# Fitting an antibody Fv to a bacterial DUF6898 protein

The target was a bacterial DUF6898 domain-containing protein, possibly just one domain of it.

Target sequence: MPESSGRTVYFEHTVIGAYLRCAAICAETGTEVVVMGPAHTALSDLERLARRKLERRLMQDTGEGS

Starting antibody Fv: VH: QVQLQESGPGLVKPSETLSLTCTVSGGSISVGSRGWGWIRQPPGKGLEWIGSIYGGGSTKYNPSLKSRVTISVDTSKNQFSLKMNSMTAADTAVYYCARIIVERSKGSIPRVIRYFGYWGQGTLVTVSS VL: QSALTQPPSVSGAPGQRVAISCTGSSANIGMSGGVHWYQQLPRTAPKLLIYGNSERPSGVPDRFSGSQSGTSASLVITGLQPEDEADYFCQSYDIIERVFVFGTGTKVTVL

Here is the predicted structure of the unmutated complex.
């Protein structure tokens, strides 16, 4: 469900060796975070983790989540 | 249609600071899914990305230039700016500002693409004693 | 700092086909979301020609096409015309270093 705040999150998945790299990018701010898991990890699980990490980072950047 | 125009001095003395401004018209600098970049091109040579700024103020710089570069945005003027310290003759180049587009790629594997959708005309900066 | 490798020049007669290669690494082409191409006419700013490997912006003729395979990308110009004489640059984004990377540039000469 899109938010009225305009926060759009993109995900980027890459297999690197035995690991799956999942990046979450805020389209509006350019903020990017990365999580890693074993290559067989469900994409949705990594996306959930990456989104949570991104949200924490966005709060830190604005000082709202301190 | 979005248009970008660089402004600033064409001549800078060695060791001084370059200050350039890019004015954006035909669209808001704050509209999401977009970033703003500075790229330079020494005469007769290729393109070098200097750095980028995004709508939330997040910046990223070319590691080879990072210690000398600051990019900032002024949303009230619809402008973003480049400062580069300690200029030398090797910094003589045409300087371009550009709009960065960030979007999902097409295809079966979702990925993100990042490219320069619109460019300013460029401004020549000469570093000379 | 790394750059994407392009041939310094290619040439062709009007009506012919030319191809420009762009070679990088797994981080900046192989795993990236796409390679983009810019045309720079003499004494002008670069202009977006191809994005996302193969997409043409409105107004770019279909004689320009792009593709990507492995750690390389290619720009093809068919039906070469005198106005195609320009410098062409590829560009990607290194997903590990999180930096923009340009190619070394290719001058296209129309004979």
């Amino acid at each position: 469900m899109p938010e009225s705040s305009g926060r759009t999150v993109y995900f980027e998945h890459t297999v690197i060796g035995a690991y799956l790299r999942c990046a979450a990018i805020c389209a509006e701010t350019g903020t990017e975070v990365v999580v890693m898991g074993p290559a067989h990890t469900a994409l949705s699980d990594l996306e959930r983790l990456a989104r949570r990490k991104l949200e924490r980072r966005l709060m830190q950047d604005t000082g709202e989540g301190s | 249609q979005v248009q970008l125009q660089e402004s600033g001095p064409g001549l800078v003395k060695p060791s001084e600071t370059l200050s350039l401004t890019c004015t954006v018209s035909g669209g808001s600098i704050s509209v999401g899914s977009r970033g703003w970049g500075w790229i330079r091109q020494p005469p007769g040579k290729g393109l070098e990305w200097i750095g980028s700024i995004y709508g939330g103020g997040s910046t990223k710089y070319n590691p080879s230039l990072k210690s000398r570069v600051t990019i900032s945005v002024d949303t009230s003027k619809n402008q973003f700016s480049l400062k580069m310290n300690s200029m030398t003759a090797a910094d003589t180049a045409v300087y371009y500002c550009a709009r960065i587009i960030v979007e999902r790629s097409k295809g079966s594997i979702p990925r993100v693409i990042r490219y320069f959708g619109y460019w300013g005309q460029g401004t020549l900066v000469t570093v000379s004693s | 700092q790394s750059a994407l490798t392009q041939p310094p020049s290619v040439s062709g007669a009007p009506g012919q086909r030319v191809a420009i290669s762009c070679t990088g690494s797994s981080a900046n082409i192989g795993m990236s979301g796409g390679v983009h191409w810019y045309q720079q006419l003499p004494r002008t700013a670069p202009k977006l020609l191809i994005y996302g490997n193969s997409e043409r912006p409105s107004g770019v003729p279909d004689r320009f096409s792009g593709s990507q395979s492995g750690t390389s990308a290619s720009l093809v110009i068919t039906g070469l015309q005198p106005e195609d004489e320009a410098d062409y640059f590829c560009q990607s984004y290194d997903i590990i270093e999180r930096v923009f990377v340009f190619g070394t540039g290719t001058k296209v000469t129309v004979l």

The site covered strands spanning roughly residues 10–34, a loop at Ala27–Thr29 and part of a later helix. Binder residues are marked HC (heavy chain) or LC (light chain), while unmarked residues are the target's. Numbering is sequential along each chain rather than following an antibody scheme.

All structures and binding effects here were computed, not measured, and may be mistaken. Each candidate was built from and compared with the best design so far, called the working design. The starting antibody could not be placed reliably on the target.

## Candidate 1

HC Tyr54→Ser in CDR-H2 was paired with HC Glu103→Arg in CDR-H3; neither old residue had dependable contacts. The predicted interaction kept about the same strength, and the starting design stayed. HC Ser54 hydrogen-bonded to Thr31 and HC Arg103 found no lasting partner, apparently too little to matter.

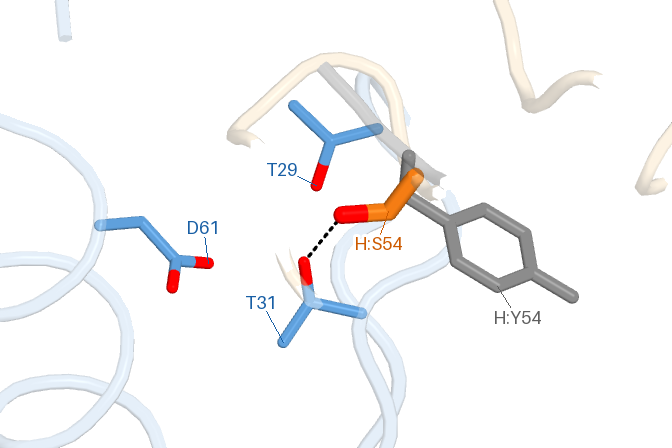
HC Tyr54→Ser with Thr29, Thr31 and Asp61, the old binder overlaid on the new pose (old side chain gray, new orange, target blue). Only one of the repeated predictions is pictured each time, with dashes for its possible hydrogen bonds; some don't hold up in repeat predictions, and the text doesn't count them.

## Candidate 2

HC Ser58→Asn in CDR-H2 came with HC Ile101→Leu in CDR-H3, again with no known prior contacts. Predicted binding was superior, and this became the working design. HC Asn58 hydrogen-bonded to the Thr29 backbone, while HC Leu101 made no steady contact. The longer amide may have reached the loop more easily, though neither replacement was tested alone.

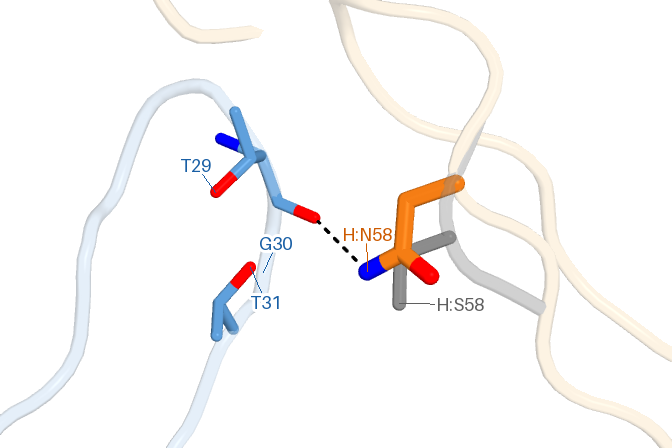
HC Ser58→Asn with Thr29, Gly30 and Thr31.

## Candidate 3

HC Ser33→Asn altered a CDR-H1 residue that grazed Ala27 and Glu28, and HC Tyr54→His changed a ring resting against Thr29 and Gly30. The pair appeared unfavorable to modelled binding and was dropped. HC Asn33 hydrogen-bonded to Tyr10, HC His54 kept the ring's contacts, and LC Ile95 met Thr14. However, HC Gly55 lost its backbone bond to Glu28 and HC Arg111 left Glu12, perhaps outweighing those gains.

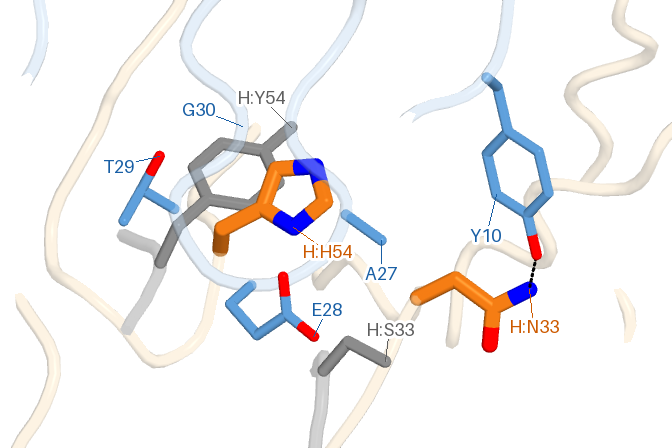
HC Tyr54→His and HC Ser33→Asn with Tyr10 and the Ala27–Gly30 stretch.

## Candidate 4

In CDR-L3, LC Tyr93→Ser replaced a hydrogen-bond partner of Glu32, and LC Ile95→Ala shortened a residue whose backbone bonded to Arg21. The Fv became a much weaker predicted binder and was set aside. Its placement turned uncertain. Alanine retains the backbone groups, so lost bulk or reach was the likelier problem.

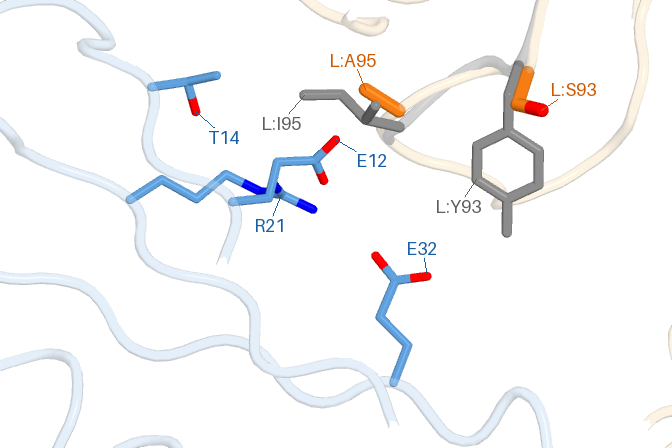
LC Ile95→Ala and LC Tyr93→Ser, overlaid on the earlier pose, with Thr14, Arg21 and Glu32.

## Candidate 5

HC Tyr54→Glu and HC Arg114→Tyr removed the ring against Thr29 and Gly30 and the CDR-H3 salt bridges to Glu12 and Glu32. LC Tyr93→Val and LC Ile95→Ser changed the partners of Glu32 and Arg21. Predicted affinity fell sharply, so none was kept. No dependable binding geometry emerged. Removing a positive charge and adding a negative one probably suited this glutamate-rich surface poorly.

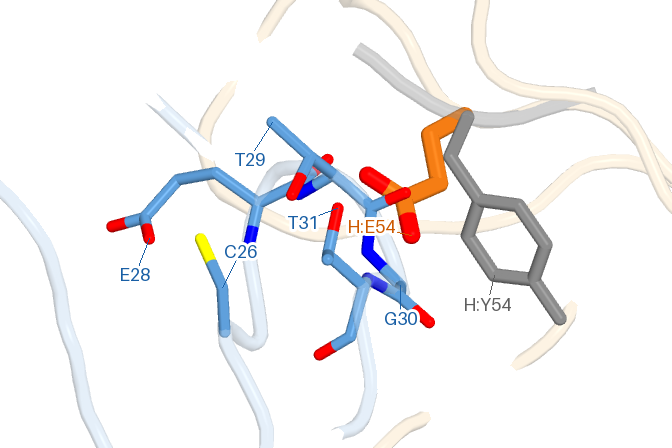
HC Tyr54→Glu, overlaid on the earlier pose, with Glu28, Thr29, Gly30 and Thr31.

## Candidate 6

HC Tyr54→Thr and HC Asn58→Ser changed two residues touching Thr29. In CDR-H3, HC Pro110→Leu replaced a residue nestled against His13 and bonded to its backbone, and HC Val112→His replaced one lying against Glu12 and Ile25. The modelled interaction lost much of its strength, and the candidate was discarded. It had no trustworthy placement. Histidine may have crowded valine's niche, but blame could not be divided among the four.

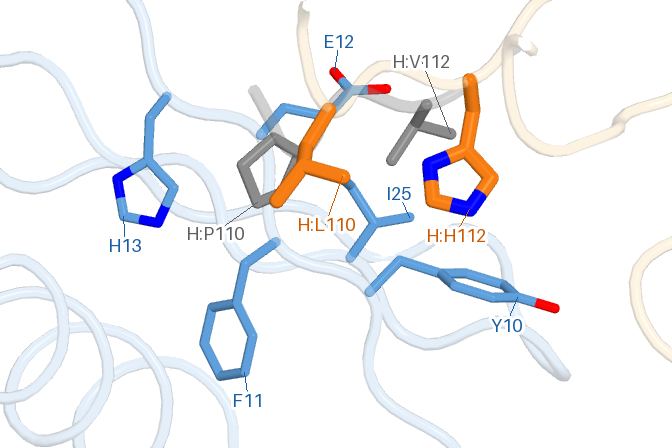
HC Val112→His and HC Pro110→Leu with Glu12, His13 and Ile25.

## Candidate 7

HC Tyr54→Leu, at the contact with Thr29 and Gly30, accompanied HC Arg114→Tyr, at the bridges to Glu12 and Glu32. Predicted binding was far inferior, leaving the working design unchanged. The complex was again unresolved. Neutral tyrosine cannot form salt bridges, a plausible cause here and in candidate 5, although both also lost HC Tyr54.

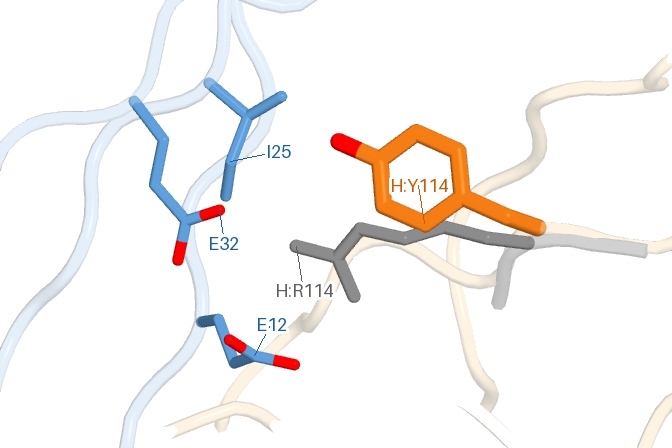
HC Arg114→Tyr, overlaid on the earlier pose, with Glu12, Ile25 and Glu32.

## Candidate 8

HC Ser33→Arg changed the residue grazing Ala27 and Glu28, and HC Arg104→Leu changed one leaning on Tyr10. HC Gly57→Arg and HC Ile113→Leu altered positions without steady contacts. The set was predicted to favor binding and became the working design.

HC Arg33 salt-bridged to Glu28, hydrogen-bonded to Thr8 and pressed against Ala27. HC Leu104 stayed on Tyr10, HC Arg57 brushed Asp61 and Thr62, and HC Leu113 remained unengaged. HC Arg111 gained a bond to Thr14, although HC Gly55 and HC Pro110 lost backbone bonds. Better charge matching probably helped.

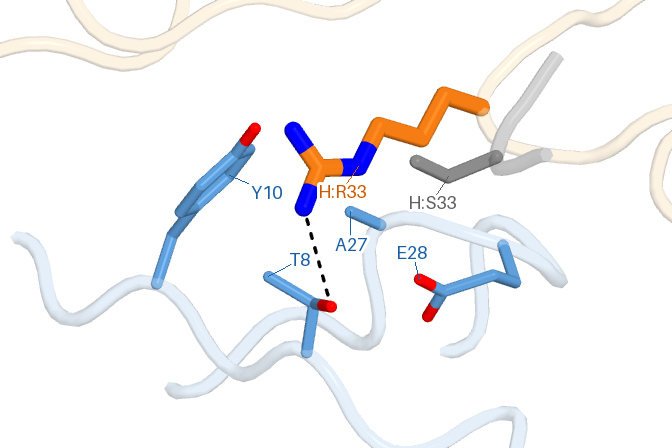
HC Ser33→Arg with Thr8, Tyr10, Ala27 and Glu28.

## Candidate 9

HC Tyr54→Phe removed a hydroxyl from the ring against Thr29 and Gly30. HC Pro110→Ala and LC Tyr93→Pro altered light contacts with Glu12 and Glu32, respectively. LC Arg98→Lys changed a residue that lay against Glu32 and bonded to its backbone, close to the like-charged Arg21. The Fv became a far weaker modelled binder and was not retained. Its position was uncertain; proline may have distorted CDR-L3, among other possibilities.

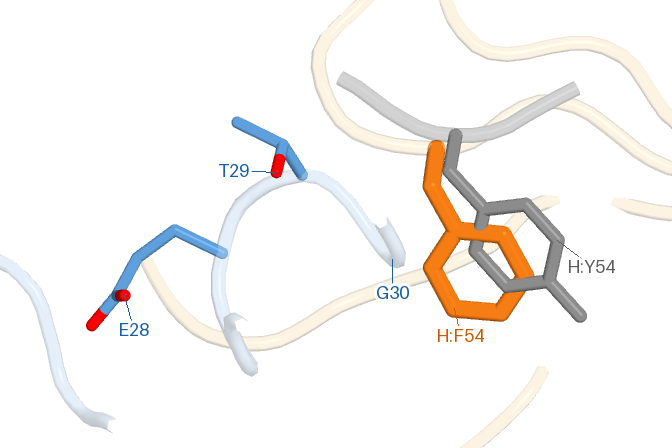
HC Tyr54→Phe with Glu28, Thr29 and Gly30.

## Candidate 10

HC Asn58→Leu replaced the amide bonded to the Thr29 and Gly30 backbone, and LC Arg98→His replaced the arginine against Glu32. Computed affinity fell steeply, and both were dropped. No reliable complex remained. Leucine's side chain cannot hydrogen-bond, and histidine is shorter than arginine and mostly neutral, so both attachments may have suffered.

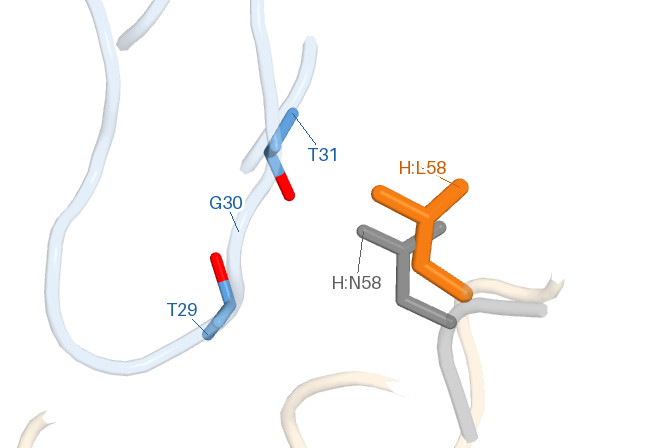
HC Asn58→Leu with Thr29, Gly30 and Thr31.

## Candidate 11

HC Arg34→Asp reversed a charge that grazed Ala27. HC Arg111→Thr shortened a residue that lay against Glu12 and hydrogen-bonded to Thr14 and the His13 backbone. The predicted interaction lost strength, so the working design stood. HC Asp34 had no steady partner, and HC Thr111 kept only the Glu12 contact. Lost reach and positive charge probably outweighed a regained HC Arg114–Glu12 salt bridge.

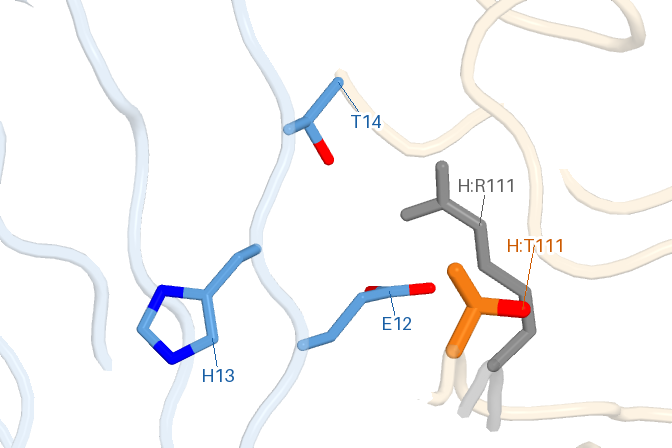
HC Arg111→Thr with Glu12, His13 and Thr14.

## Candidate 12

Four replacements restored starting residues: HC Arg33→Ser at the contacts with Thr8, Ala27 and Glu28, HC Arg57→Gly near Asp61, HC Asn58→Ser at the Thr29 and Gly30 bonds, and HC Leu104→Arg against Tyr10. Modelled binding was greatly inferior, and the reversions were rejected. HC Gly57 lost contact and the other three only skimmed the target. Recovered contacts at His13 and Glu12 did not compensate, suggesting that the four residues had mattered as a group.

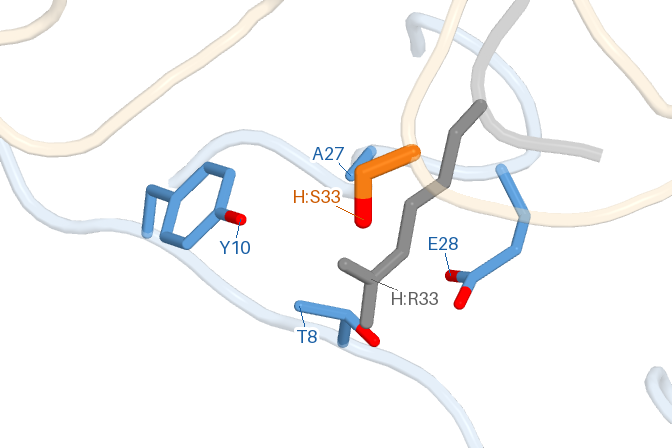
HC Arg33→Ser with Thr8, Tyr10, Ala27 and Glu28.

## Candidate 13

LC Tyr93→Ser and LC Ile96→Gly shrank residues that lightly touched Glu32 and the Ile16/Arg21 pair, respectively. They appeared strongly unfavorable to predicted binding and were discarded. Both positions lost contact, while LC Arg98 traded its bond to the Glu32 backbone for salt bridges with Glu12 and Glu32. The larger side chains may have supported the shape of CDR-L3.

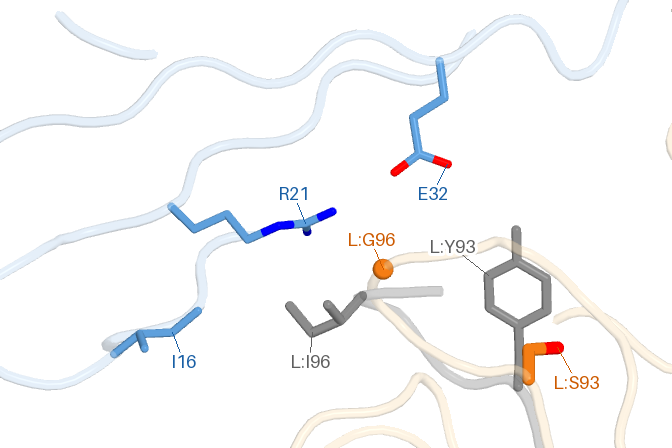
LC Ile96→Gly and LC Tyr93→Ser with Ile16, Arg21 and Glu32.

## Candidate 14

HC Gly55→Thr added a side chain where glycine skimmed Glu28 and Thr29, and HC Val102→Asn made a faint Tyr10 contact polar. The Fv became a much weaker computed binder, so neither was kept. Both still grazed the target, and HC Arg114 regained its bridge to Glu12. The contacts did not explain the loss, though threonine might have strained a turn suited to glycine.

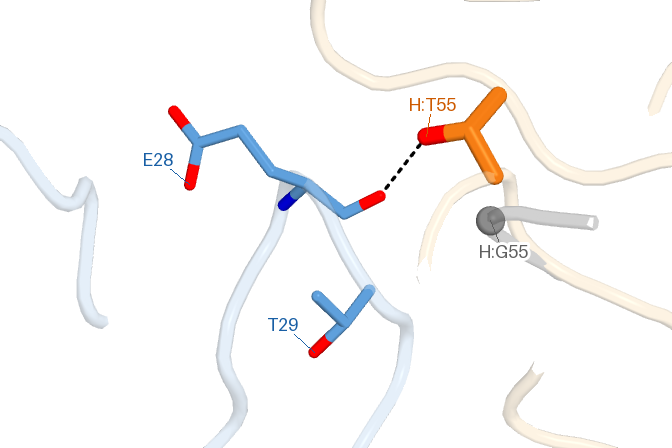
HC Gly55→Thr with Glu28 and Thr29.

## Candidate 15

HC Ile29→Ser changed a CDR-H1 residue with no steady contact, and HC Pro110→Arg changed one now only brushing Glu12. Predicted affinity rose greatly, and this became the working design.

Neither new residue touched the target consistently, but the binder shifted. HC Gly35 formed a backbone bond with Thr29, HC Tyr54 reached Thr31, and HC Val102 met Ala27, while HC Arg33 left Thr8 and Ala27. The benefit was probably indirect, through loop shape, and could not be assigned to either replacement.

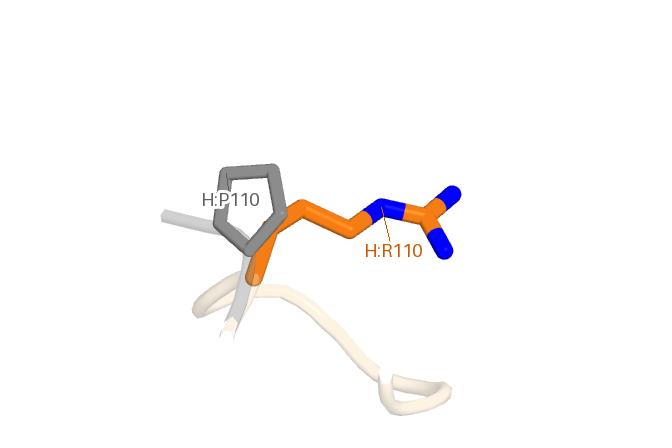
HC Pro110→Arg, with no target residue close enough to draw.

## Candidate 16

HC Arg34→Gly and HC Gly35→Glu changed neighbors that grazed Glu28 and Thr29 and bonded to the Thr29 backbone, respectively. HC Tyr54→Phe altered the ring along Thr29–Thr31, and LC Ile95→Thr altered a residue against Thr14 and Arg21. The predicted interaction weakened greatly, and the candidate was dropped.

The binder moved again. HC Glu35 made no steady contact, HC Gly34 only brushed Glu28, HC Phe54 slid toward Ala27, and LC Thr95 kept just its backbone bond to Arg21. Contacts with Ile25 and Glu12 were also lost. Glutamate may have been too large and acidic for glycine's place beside the loop.

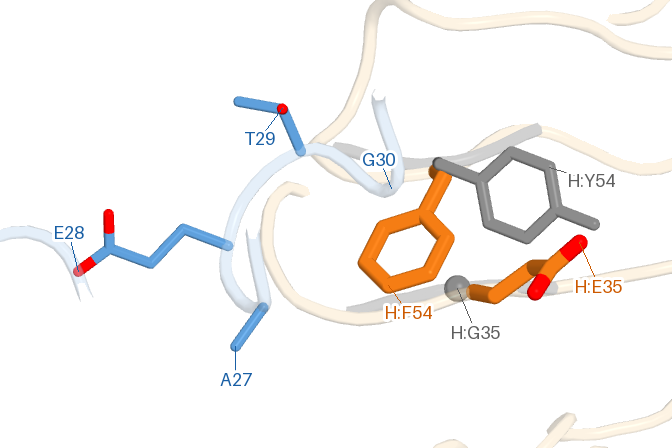
HC Tyr54→Phe and HC Gly35→Glu with Ala27–Gly30, the old binder overlaid on the new pose.

## What this target wants

Candidate 15 was the best overall, combining the replacements from candidates 2, 8 and 15. It had a confidently modelled interface and far better predicted binding than the start.

Final design: VH: QVQLQESGPGLVKPSETLSLTCTVSGGSSSVGRRGWGWIRQPPGKGLEWIGSIYGGRNTKYNPSLKSRVTISVDTSKNQFSLKMNSMTAADTAVYYCARILVELSKGSIRRVLRYFGYWGQGTLVTVSS VL: QSALTQPPSVSGAPGQRVAISCTGSSANIGMSGGVHWYQQLPRTAPKLLIYGNSERPSGVPDRFSGSQSGTSASLVITGLQPEDEADYFCQSYDIIERVFVFGTGTKVTVL

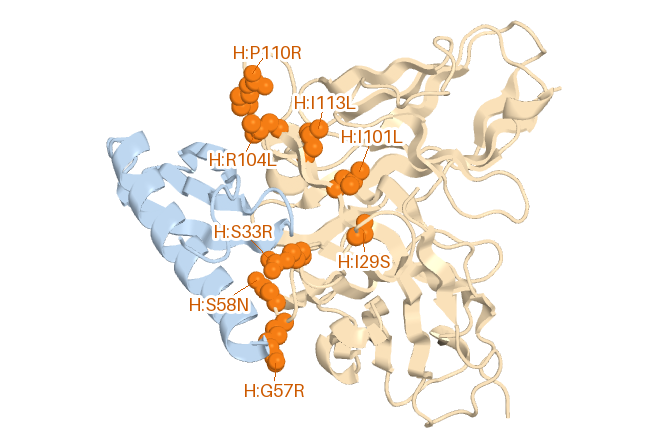
The final complex, with the target pale blue, the binder pale orange and side chains differing from the start as orange spheres.

The predictions favored arginines facing the target's glutamates: HC Arg114 at Glu12 and Glu32, LC Arg98 at Glu32, and HC Arg57 at Glu64. HC Arg111 also reached the His13 backbone. Charge needed careful placement, since HC Arg33 ended up near the like-charged Arg7.

Nonpolar side chains were favored along the strands: HC Val102 and HC Leu104 at Tyr10, HC Val112 at Ile25, and LC Met31 and LC Ile95 at Thr14. The backbones of HC Val112 and LC Ile95 also bonded to Glu12 and Arg21. Tyrosine suited LC 93 at Glu32 and HC 54 along Thr29–Thr31, with glycine at HC 35 bonding to Thr29.

The predictions argued against shrinking CDR-L3 side chains, replacing the glycines at HC 35 and 55, removing the arginines that met glutamates, or adding acids near Glu28. Because every candidate combined replacements, these preferences remained inferences for any single position.